Designing a nanobody against the G domain of Era

The target was the Era-type G domain of the GTPase Era from Chromobacterium violaceum.

Target sequence: HCGFVAIVGRPNVGKSTLMNHLIGQKISITSKKSQTTRHRVTGIHTEDAAQFVFVDTPGFQTYHKGALNEALNKSVKDSLGSVDCVLFLLEAMRFTAADREVMALLPKKTPVILVVNKLDKAKDKLTLQAFIDEVTAEFEFAGVEVVSAKHGQRLAELLDQVRPHLPE

Starting nanobody: EVKLVESGGGLVQPGGSLRLSCAASGFTVDGALMGWYRQTPGKQRDLVADILSPALIDYGDSVKGRFTISRDNTKNTVYLQMNSLKPEDTAVYYCAAQLSSDPDRRYWGQGTQVTVSS

Modelled complex:
């Protein structure tokens, strides 16, 4: 498997921290897709049977201002629709208007996995599930994973959910 | 009338396997925080594993990688698959439930003895 993965979310939700854990190993940027893609490659995670090519979606950075025009909005949606999997990152227990603006740009035809970045201990599972239920009522995700980006928890489980969506 | 009925305990040799079952009635295990705890004499009940959803599963450090909690919603039953058992896993194992409708209360089963001995 080898494919493109985009990580998206509002500012300060933990994208950089998550990305750094996923590509914090010594990894050469080598991929057939990186040579032929219009996406900017930000990192690669390599396993025995898979390469996860993490990409940047350039138009997404200007979105946080709410400056939505048809051309910019379409360009962001097209860029996200051209990757093999999208990770939509949320801060646990905080589902804001800015998060919904990002969610409105998510592709319907490309697998999107909801990634909830938790700050709480496991004993709050009932409250966290209610939060997840609220979010998943608004968009059909291909999967849900709860991680700790800061501590590197459940990242292997997250990659296991992404792997089936990557081309051979 | 919440009920939890445990089964599958017993005597097993080190390195062996057991599967514990917890049949629930009076509520639906789907949507409840279901768990397994264990207790040795003179100690508090320790969390072994709990599950609320596929994304919300935790294991105690000493059992991670050896034990697997799972749920069968059609049978309203929760399982604990215990592999590579060690003498220190010897304990009474309890099924527990917390319902979203009453999150301050934890319901317990009767307990089932697991003994790992050569």

Every structure and binding effect described here was predicted by a model, and none was measured in an experiment. Residues are numbered sequentially along each chain, not by an antibody scheme, and all mutations were in the binder.

The starting design met the target mainly through CDR2, the second of its three binding loops. Binder Asp50 and Asp58 each lay against target Lys125, a helix residue, and formed a salt bridge with it. Binder Leu52 touched target Lys125, Leu126 and Gln129, while binder Ser53 hydrogen-bonded to Gln129. Binder Leu56 sat among target Lys125, Leu128, Gln129 and the strand residue Val146. From the other loops, Leu33 of CDR1 rested on target Lys125 and Leu126, and Gln98 of CDR3 on Leu126. This design was the first lead, and each variant was built from the current lead and compared with it.

1. Leu56 to Val was expected to hurt badly. Leucine had spanned target Lys125, Leu128, Gln129 and Val146, whereas the valine variant could not be placed reliably on the target. Valine is shorter and branches next to the backbone, so it may have lacked the reach or shape for this site. Leu56 stayed.

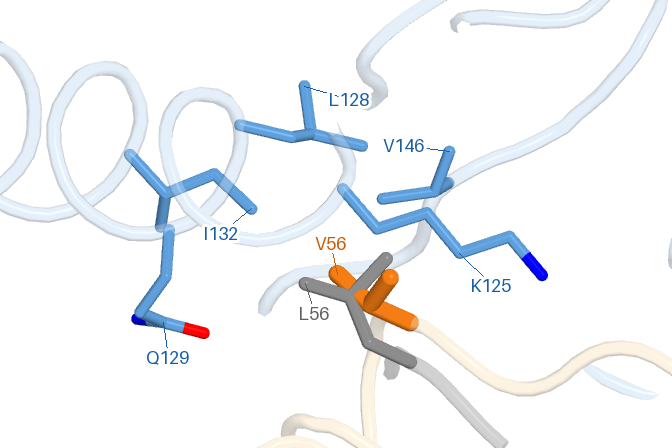
Leu56 to Val, with the old side chain in gray, the new one in orange, and target Lys125, Leu128, Gln129, Ile132 and Val146 in blue. In every panel, a dashed line is a polar contact in that particular model; the text follows the consensus of the predictions, so the two can differ.

2. Asp50 to Gln was also expected to hurt greatly. The aspartate had paired with target Lys125, and no dependable binding mode emerged without it. Glutamine can hydrogen-bond but is longer and uncharged, which suggested that a compact acid suited this lysine. The mutation was dropped.

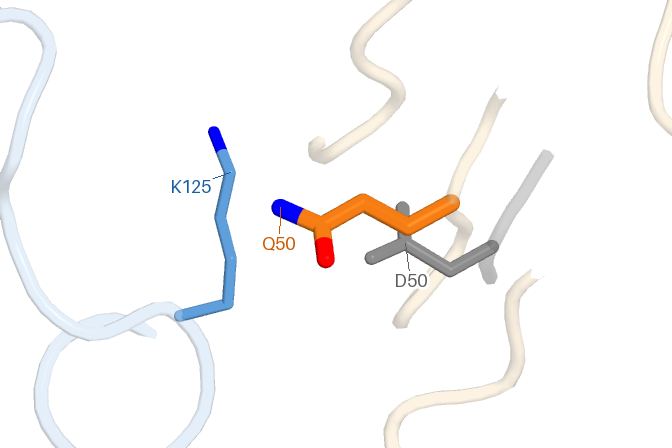
Asp50 to Gln, beside target Lys125.

3. Asp58 to Gln and Gln98 to Ile were together expected to hurt severely. The old residues had supplied a salt bridge to target Lys125 and a contact with Leu126, respectively, and the variant had no trustworthy pose. Loss of the charge was a plausible cause, but the two effects could not be separated. The starting design remained the current lead.

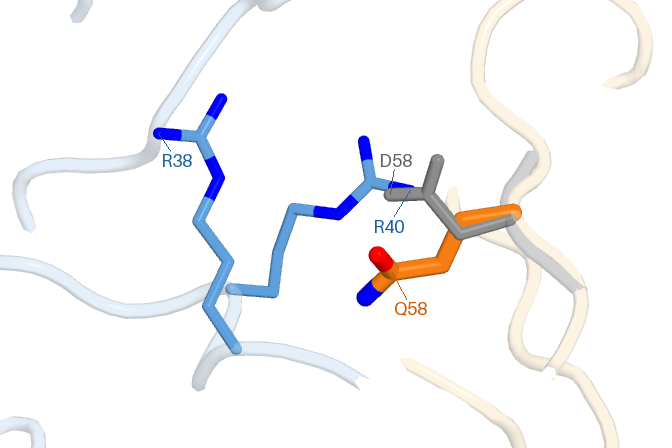
Asp58 to Gln, with the old binder laid onto the new pose and target Arg38 and Arg40 drawn.

4. Gln98 to Arg was expected to help, and it became the current lead. Arginine kept the contact with target Leu126 and added a salt bridge to Asp124 in the adjoining loop. Its long side chain can lie along a leucine while presenting a positive tip to an acid, which probably explained the gain. Binder Ala55 also came against target Glu145.

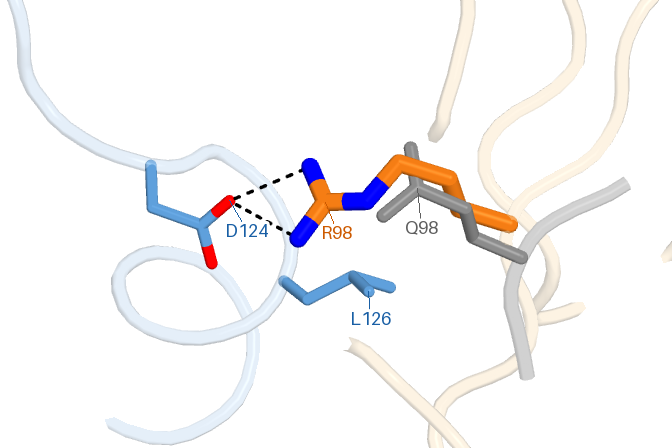
Gln98 to Arg, with target Asp124 and Leu126.

5. Combining Arg98 to Gln with Ser100 to Ala was expected to hurt. Gln98 still touched target Leu126 but lost the bridge to Asp124, and position 100 only grazed Leu126 either way. Elsewhere, binder Leu33 left target Leu126 and binder Ala55 reached target Val146. Variant 4 pointed to the lost arginine as the likely cause, though the alanine was never tested alone. Neither mutation was kept.

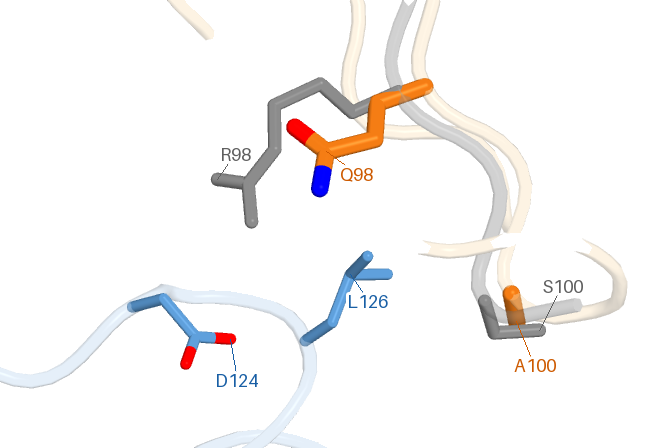
Arg98 to Gln and Ser100 to Ala, with target Asp124 and Leu126.

6. Gly31 to Asn was expected to make little difference. This CDR1 glycine had only brushed target Leu126, and asparagine found no consistent partner, so there was apparently little to gain or lose. The current lead kept Gly31.

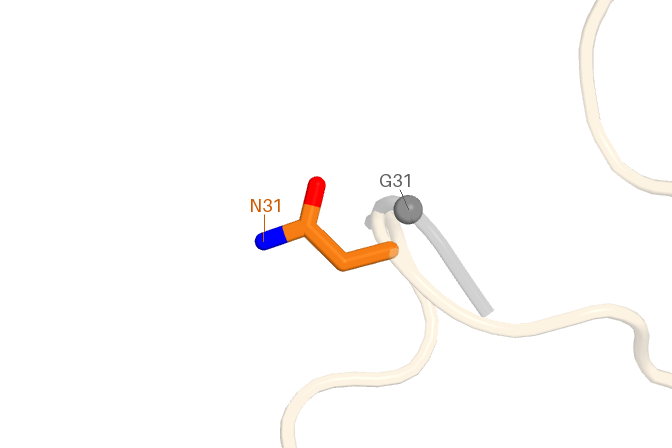
Gly31 to Asn, with no target residue close enough to be drawn.

7. Pro54 to Lys, in CDR2, was expected neither to help nor to hurt. Both residues made a backbone hydrogen bond to target Arg154, a kind of contact that can survive a change of side chain. Binder Ile57 gained another backbone bond to Arg154 without evident benefit, and Pro54 was retained.

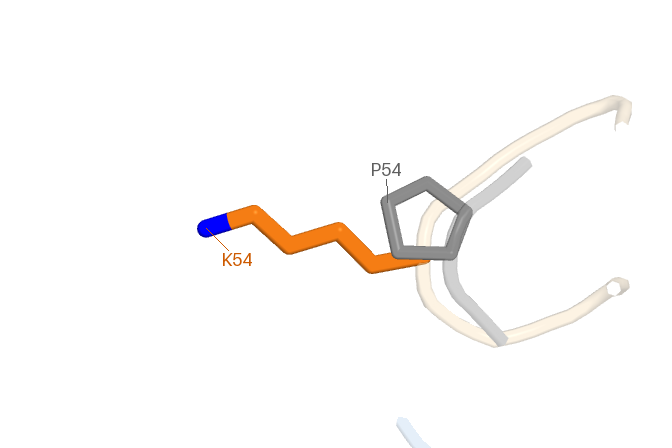
Pro54 to Lys, with no target residue near enough to show.

8. Arg98 to Phe was expected to hurt a great deal. Arginine had engaged target Asp124 and Leu126, but the variant found no convincing placement. Phenylalanine cannot form the salt bridge, and since uncharged glutamine had supported a pose, the rigid nonpolar ring probably fitted poorly as well. Arg98 stayed.

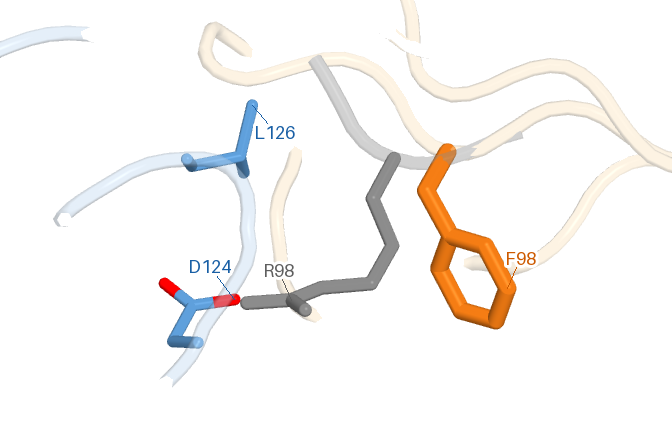
Arg98 to Phe, with target Asp124 and Leu126.

9. The pair Ile57 to Trp and Asp58 to Leu was expected to hurt badly, and was discarded. Ile57 had only skimmed target Lys125 and Arg154, whereas Asp58 had formed a salt bridge with Lys125. As in variant 3, the pose became unreliable. The shared loss of Asp58 was suggestive, although the bulky tryptophan could have contributed.

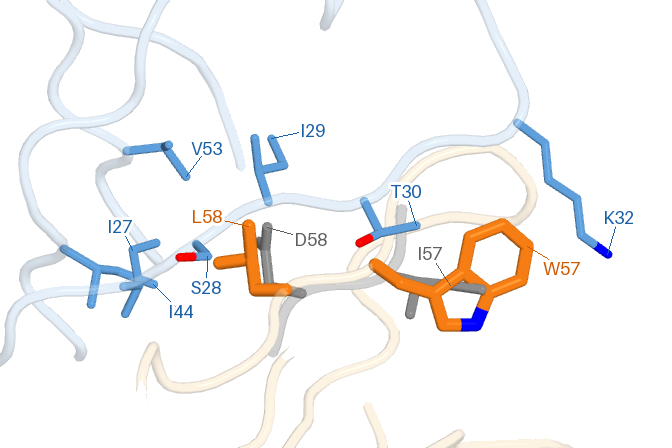
Ile57 to Trp and Asp58 to Leu, with the old binder laid onto the new pose near target residues including Ile27, Ile29, Lys32 and Ile44.

10. Arg98 to Asn was expected to hurt severely. Asparagine made no bridge to target Asp124 and scarcely reached Leu126, and binder Asp50 lost its close packing against target Lys125. Being shorter than glutamine, asparagine seemed to give up reach as well as charge. The current lead was unchanged.

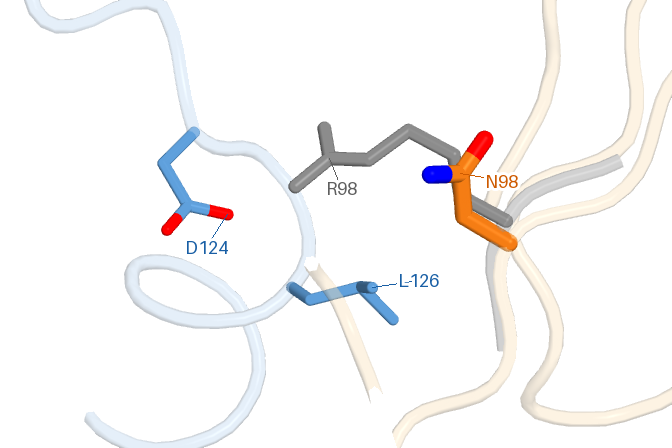
Arg98 to Asn, with target Asp124 and Leu126.

11. For Leu56 to Gln, essentially no change was expected. Glutamine stayed against target Lys125 and Leu128, lost Val146, and hydrogen-bonded to Gln129 and the Lys125 backbone. The polar bonds may have offset the lost nonpolar contact. Set beside the valine result, this suggested that length and shape mattered more here than strict hydrophobicity. Leu56 was retained.

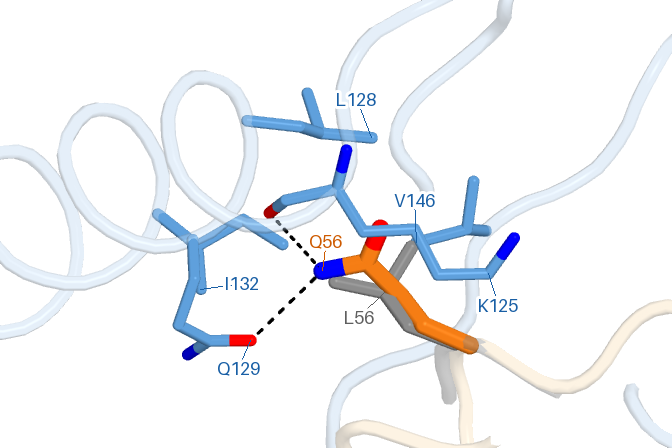
Leu56 to Gln, among target Lys125, Leu128, Gln129, Ile132 and Val146.

12. Ser100 to Met, in CDR3, was expected to hurt. Methionine settled against target Leu126, which serine had hardly touched, so the local contact did not explain the result. Binder Lys64 also came near target Lys121, and repulsion between these positive charges may have played a part. Ser100 stayed.

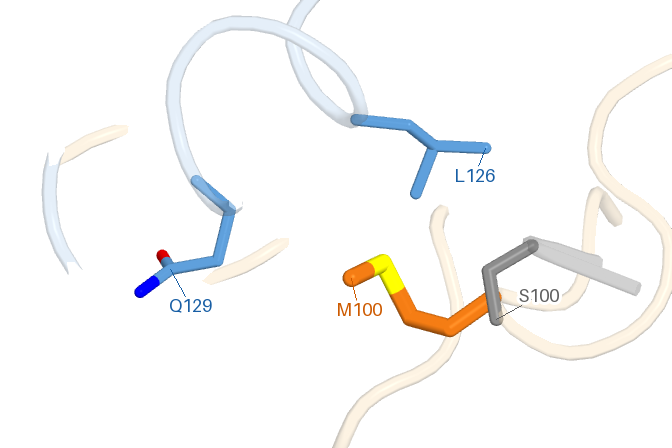
Ser100 to Met, with target Leu126 and Gln129.

13. Asp50 to Trp was expected to hurt greatly. A large neutral ring replaced a salt-bridge partner of target Lys125, and no reliable pose remained. Crowding was possible, but the similar result with glutamine favored the missing short acid as the common cause. The mutation was set aside.

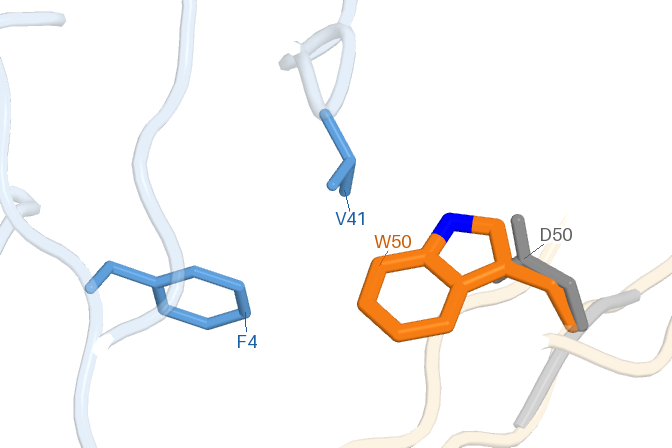
Asp50 to Trp, with the old binder laid onto the new pose and target Phe4 and Val41 drawn.

14. Together, Leu52 to Val and Pro54 to Arg were expected to help, and both joined Arg98 in the current lead. Val52 still touched target Lys125 and Gln129 but no longer Leu126, while Arg54 preserved the backbone bond to target Arg154. These contacts offered no clear reason for the gain, and neither mutation was tested alone.

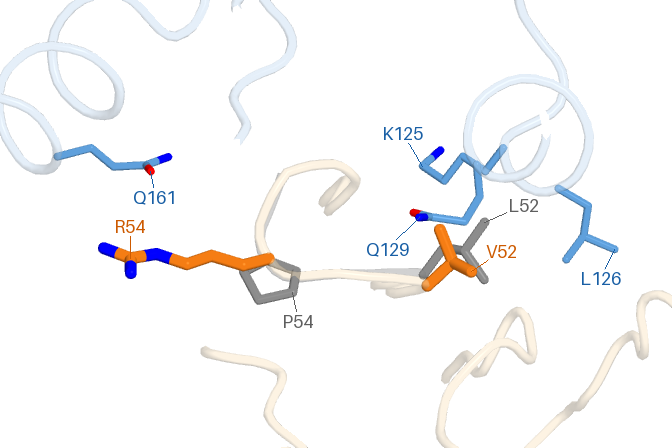
Leu52 to Val and Pro54 to Arg, with target Lys125, Leu126, Gln129 and Gln161.

15. Ser100 to Pro was expected to be roughly neutral. Proline made fuller contact with target Leu126 than serine had, but binder Arg54 lost its backbone bond to target Arg154, and the two changes may have cancelled. As with methionine, more contact at this position brought no net gain. Serine remained.

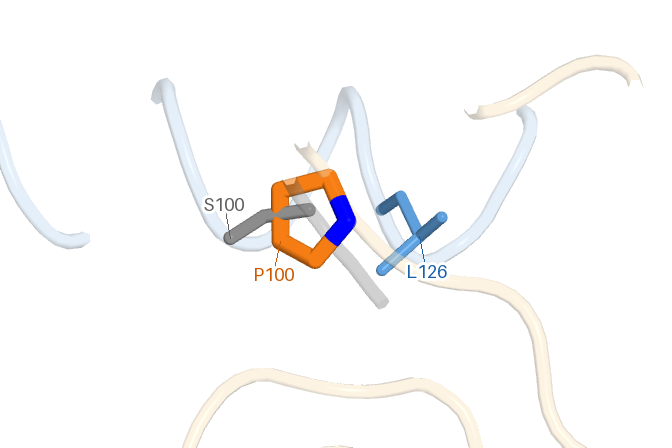
Ser100 to Pro, beside target Leu126.

16. Ala55 to Tyr, in CDR2, was expected to help and was carried into the current lead. Alanine had touched only target Val144 and Glu145 on the strand. Tyrosine kept those, extended to Val146 and the helix residues Gln129 and Ile132, and hydrogen-bonded to Gln129. Its ring probably covered nonpolar surface between helix and strand while its hydroxyl found a polar partner.

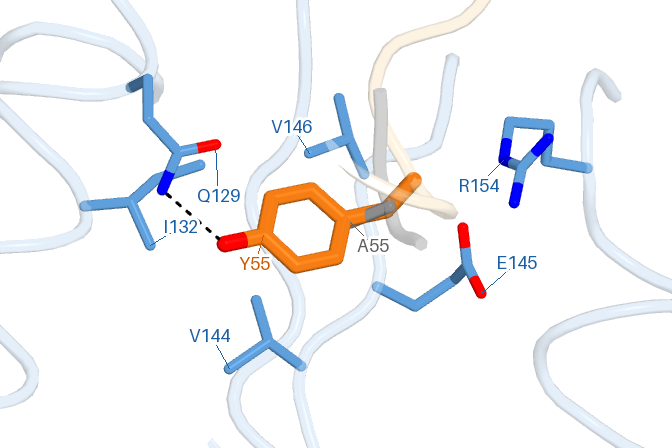
Ala55 to Tyr, with target Gln129, Ile132, Val144, Glu145, Val146 and Arg154.

17. Tyr55 to Val was expected to hurt. Valine held on to target Glu145 and Val146 but lost Val144, Ile132 and Gln129, including the hydrogen bond. The backbone bond from binder Arg54 to target Arg154 also disappeared. A small nonpolar residue apparently could not reach across to the helix, and Tyr55 stayed.

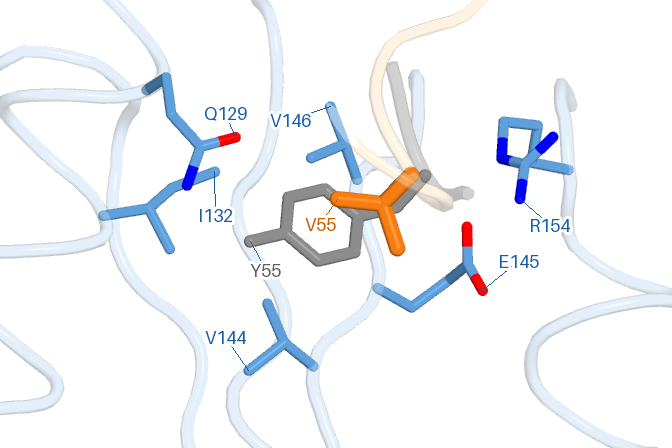
Tyr55 to Val, with target Gln129, Ile132, Val144, Glu145, Val146 and Arg154.

18. Pairing Tyr55 to Pro with Arg98 to Gln was expected to hurt. Proline lay along target Val144, Glu145 and Val146 but missed Gln129 and Ile132, while glutamine kept target Leu126 without the bridge to Asp124. Both losses probably mattered, in unknown proportions, and neither mutation was adopted.

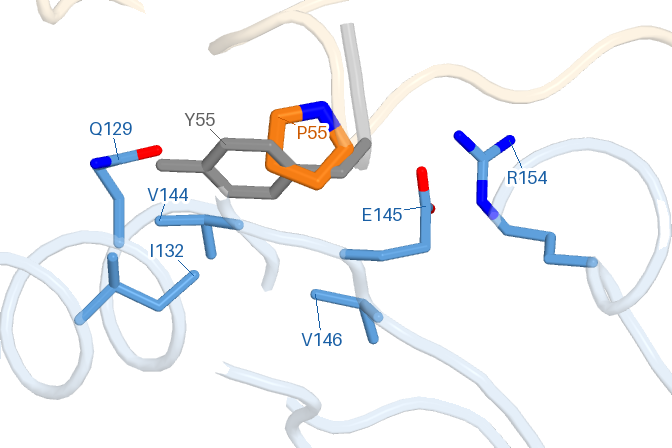
Tyr55 to Pro, with target Gln129, Ile132, Val144, Glu145, Val146 and Arg154.

19. Tyr55 to Phe was expected to hurt as well. Phenylalanine touched the same target residues as tyrosine but, lacking the hydroxyl, made no hydrogen bond to Gln129. This suggested that the hydroxyl mattered, although binder Arg54 also came close to the like-charged target Arg154. The current lead kept Tyr55.

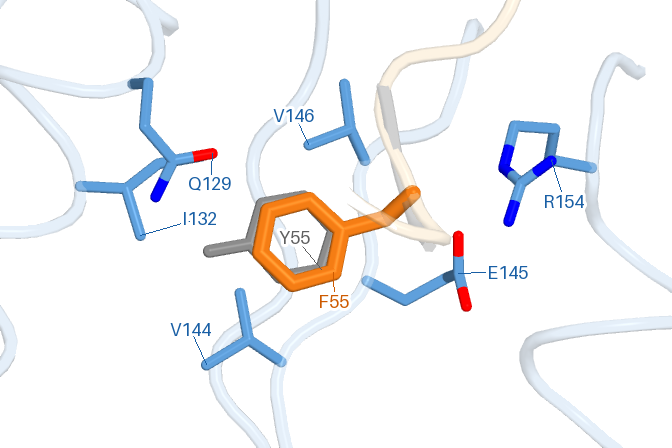
Tyr55 to Phe, with target Gln129, Ile132, Val144, Glu145, Val146 and Arg154.

The best design overall was variant 16, which carried Leu52 to Val, Pro54 to Arg, Ala55 to Tyr and Gln98 to Arg. It was predicted to be far better than the start, with moderate confidence in the modelled interface.

Final sequence: EVKLVESGGGLVQPGGSLRLSCAASGFTVDGALMGWYRQTPGKQRDLVADIVSRYLIDYGDSVKGRFTISRDNTKNTVYLQMNSLKPEDTAVYYCAARLSSDPDRRYWGQGTQVTVSS

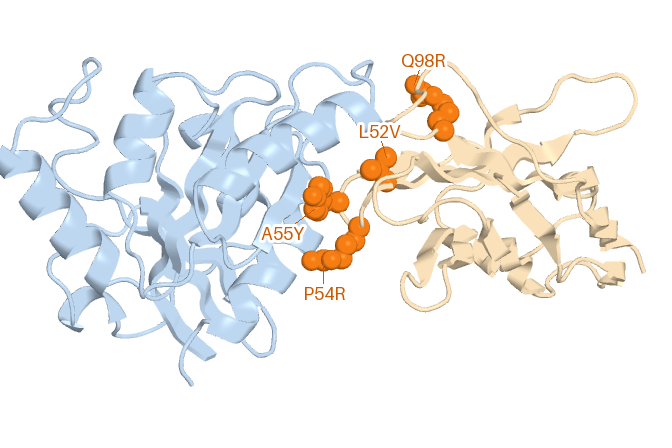
The whole final complex, with the target in pale blue, the binder in pale orange and the side chains that differ from the start as orange spheres.

The predictions favored a binder that matched two neighboring charges on the target, with Asp50 and Asp58 around target Lys125 and Arg98 reaching target Asp124 while lying on Leu126. The case for Asp58 was less direct, because it was only changed alongside other residues. They also favored tyrosine at binder position 55, spanning helix and strand and bonding to target Gln129, and a side chain with the reach of leucine or glutamine at 56. Binder Leu33, Val52 and Ser53 completed the contact with the helix, while position 54 made a backbone bond to target Arg154. Val52 and Arg54 were supported only as a pair.

The predictions argued against removing either acid, shortening position 56 to valine, giving up the ring or hydroxyl at 55, or replacing Arg98, above all with phenylalanine or asparagine. Asparagine at binder position 31 offered nothing, and extra packing from position 100 was neutral at best.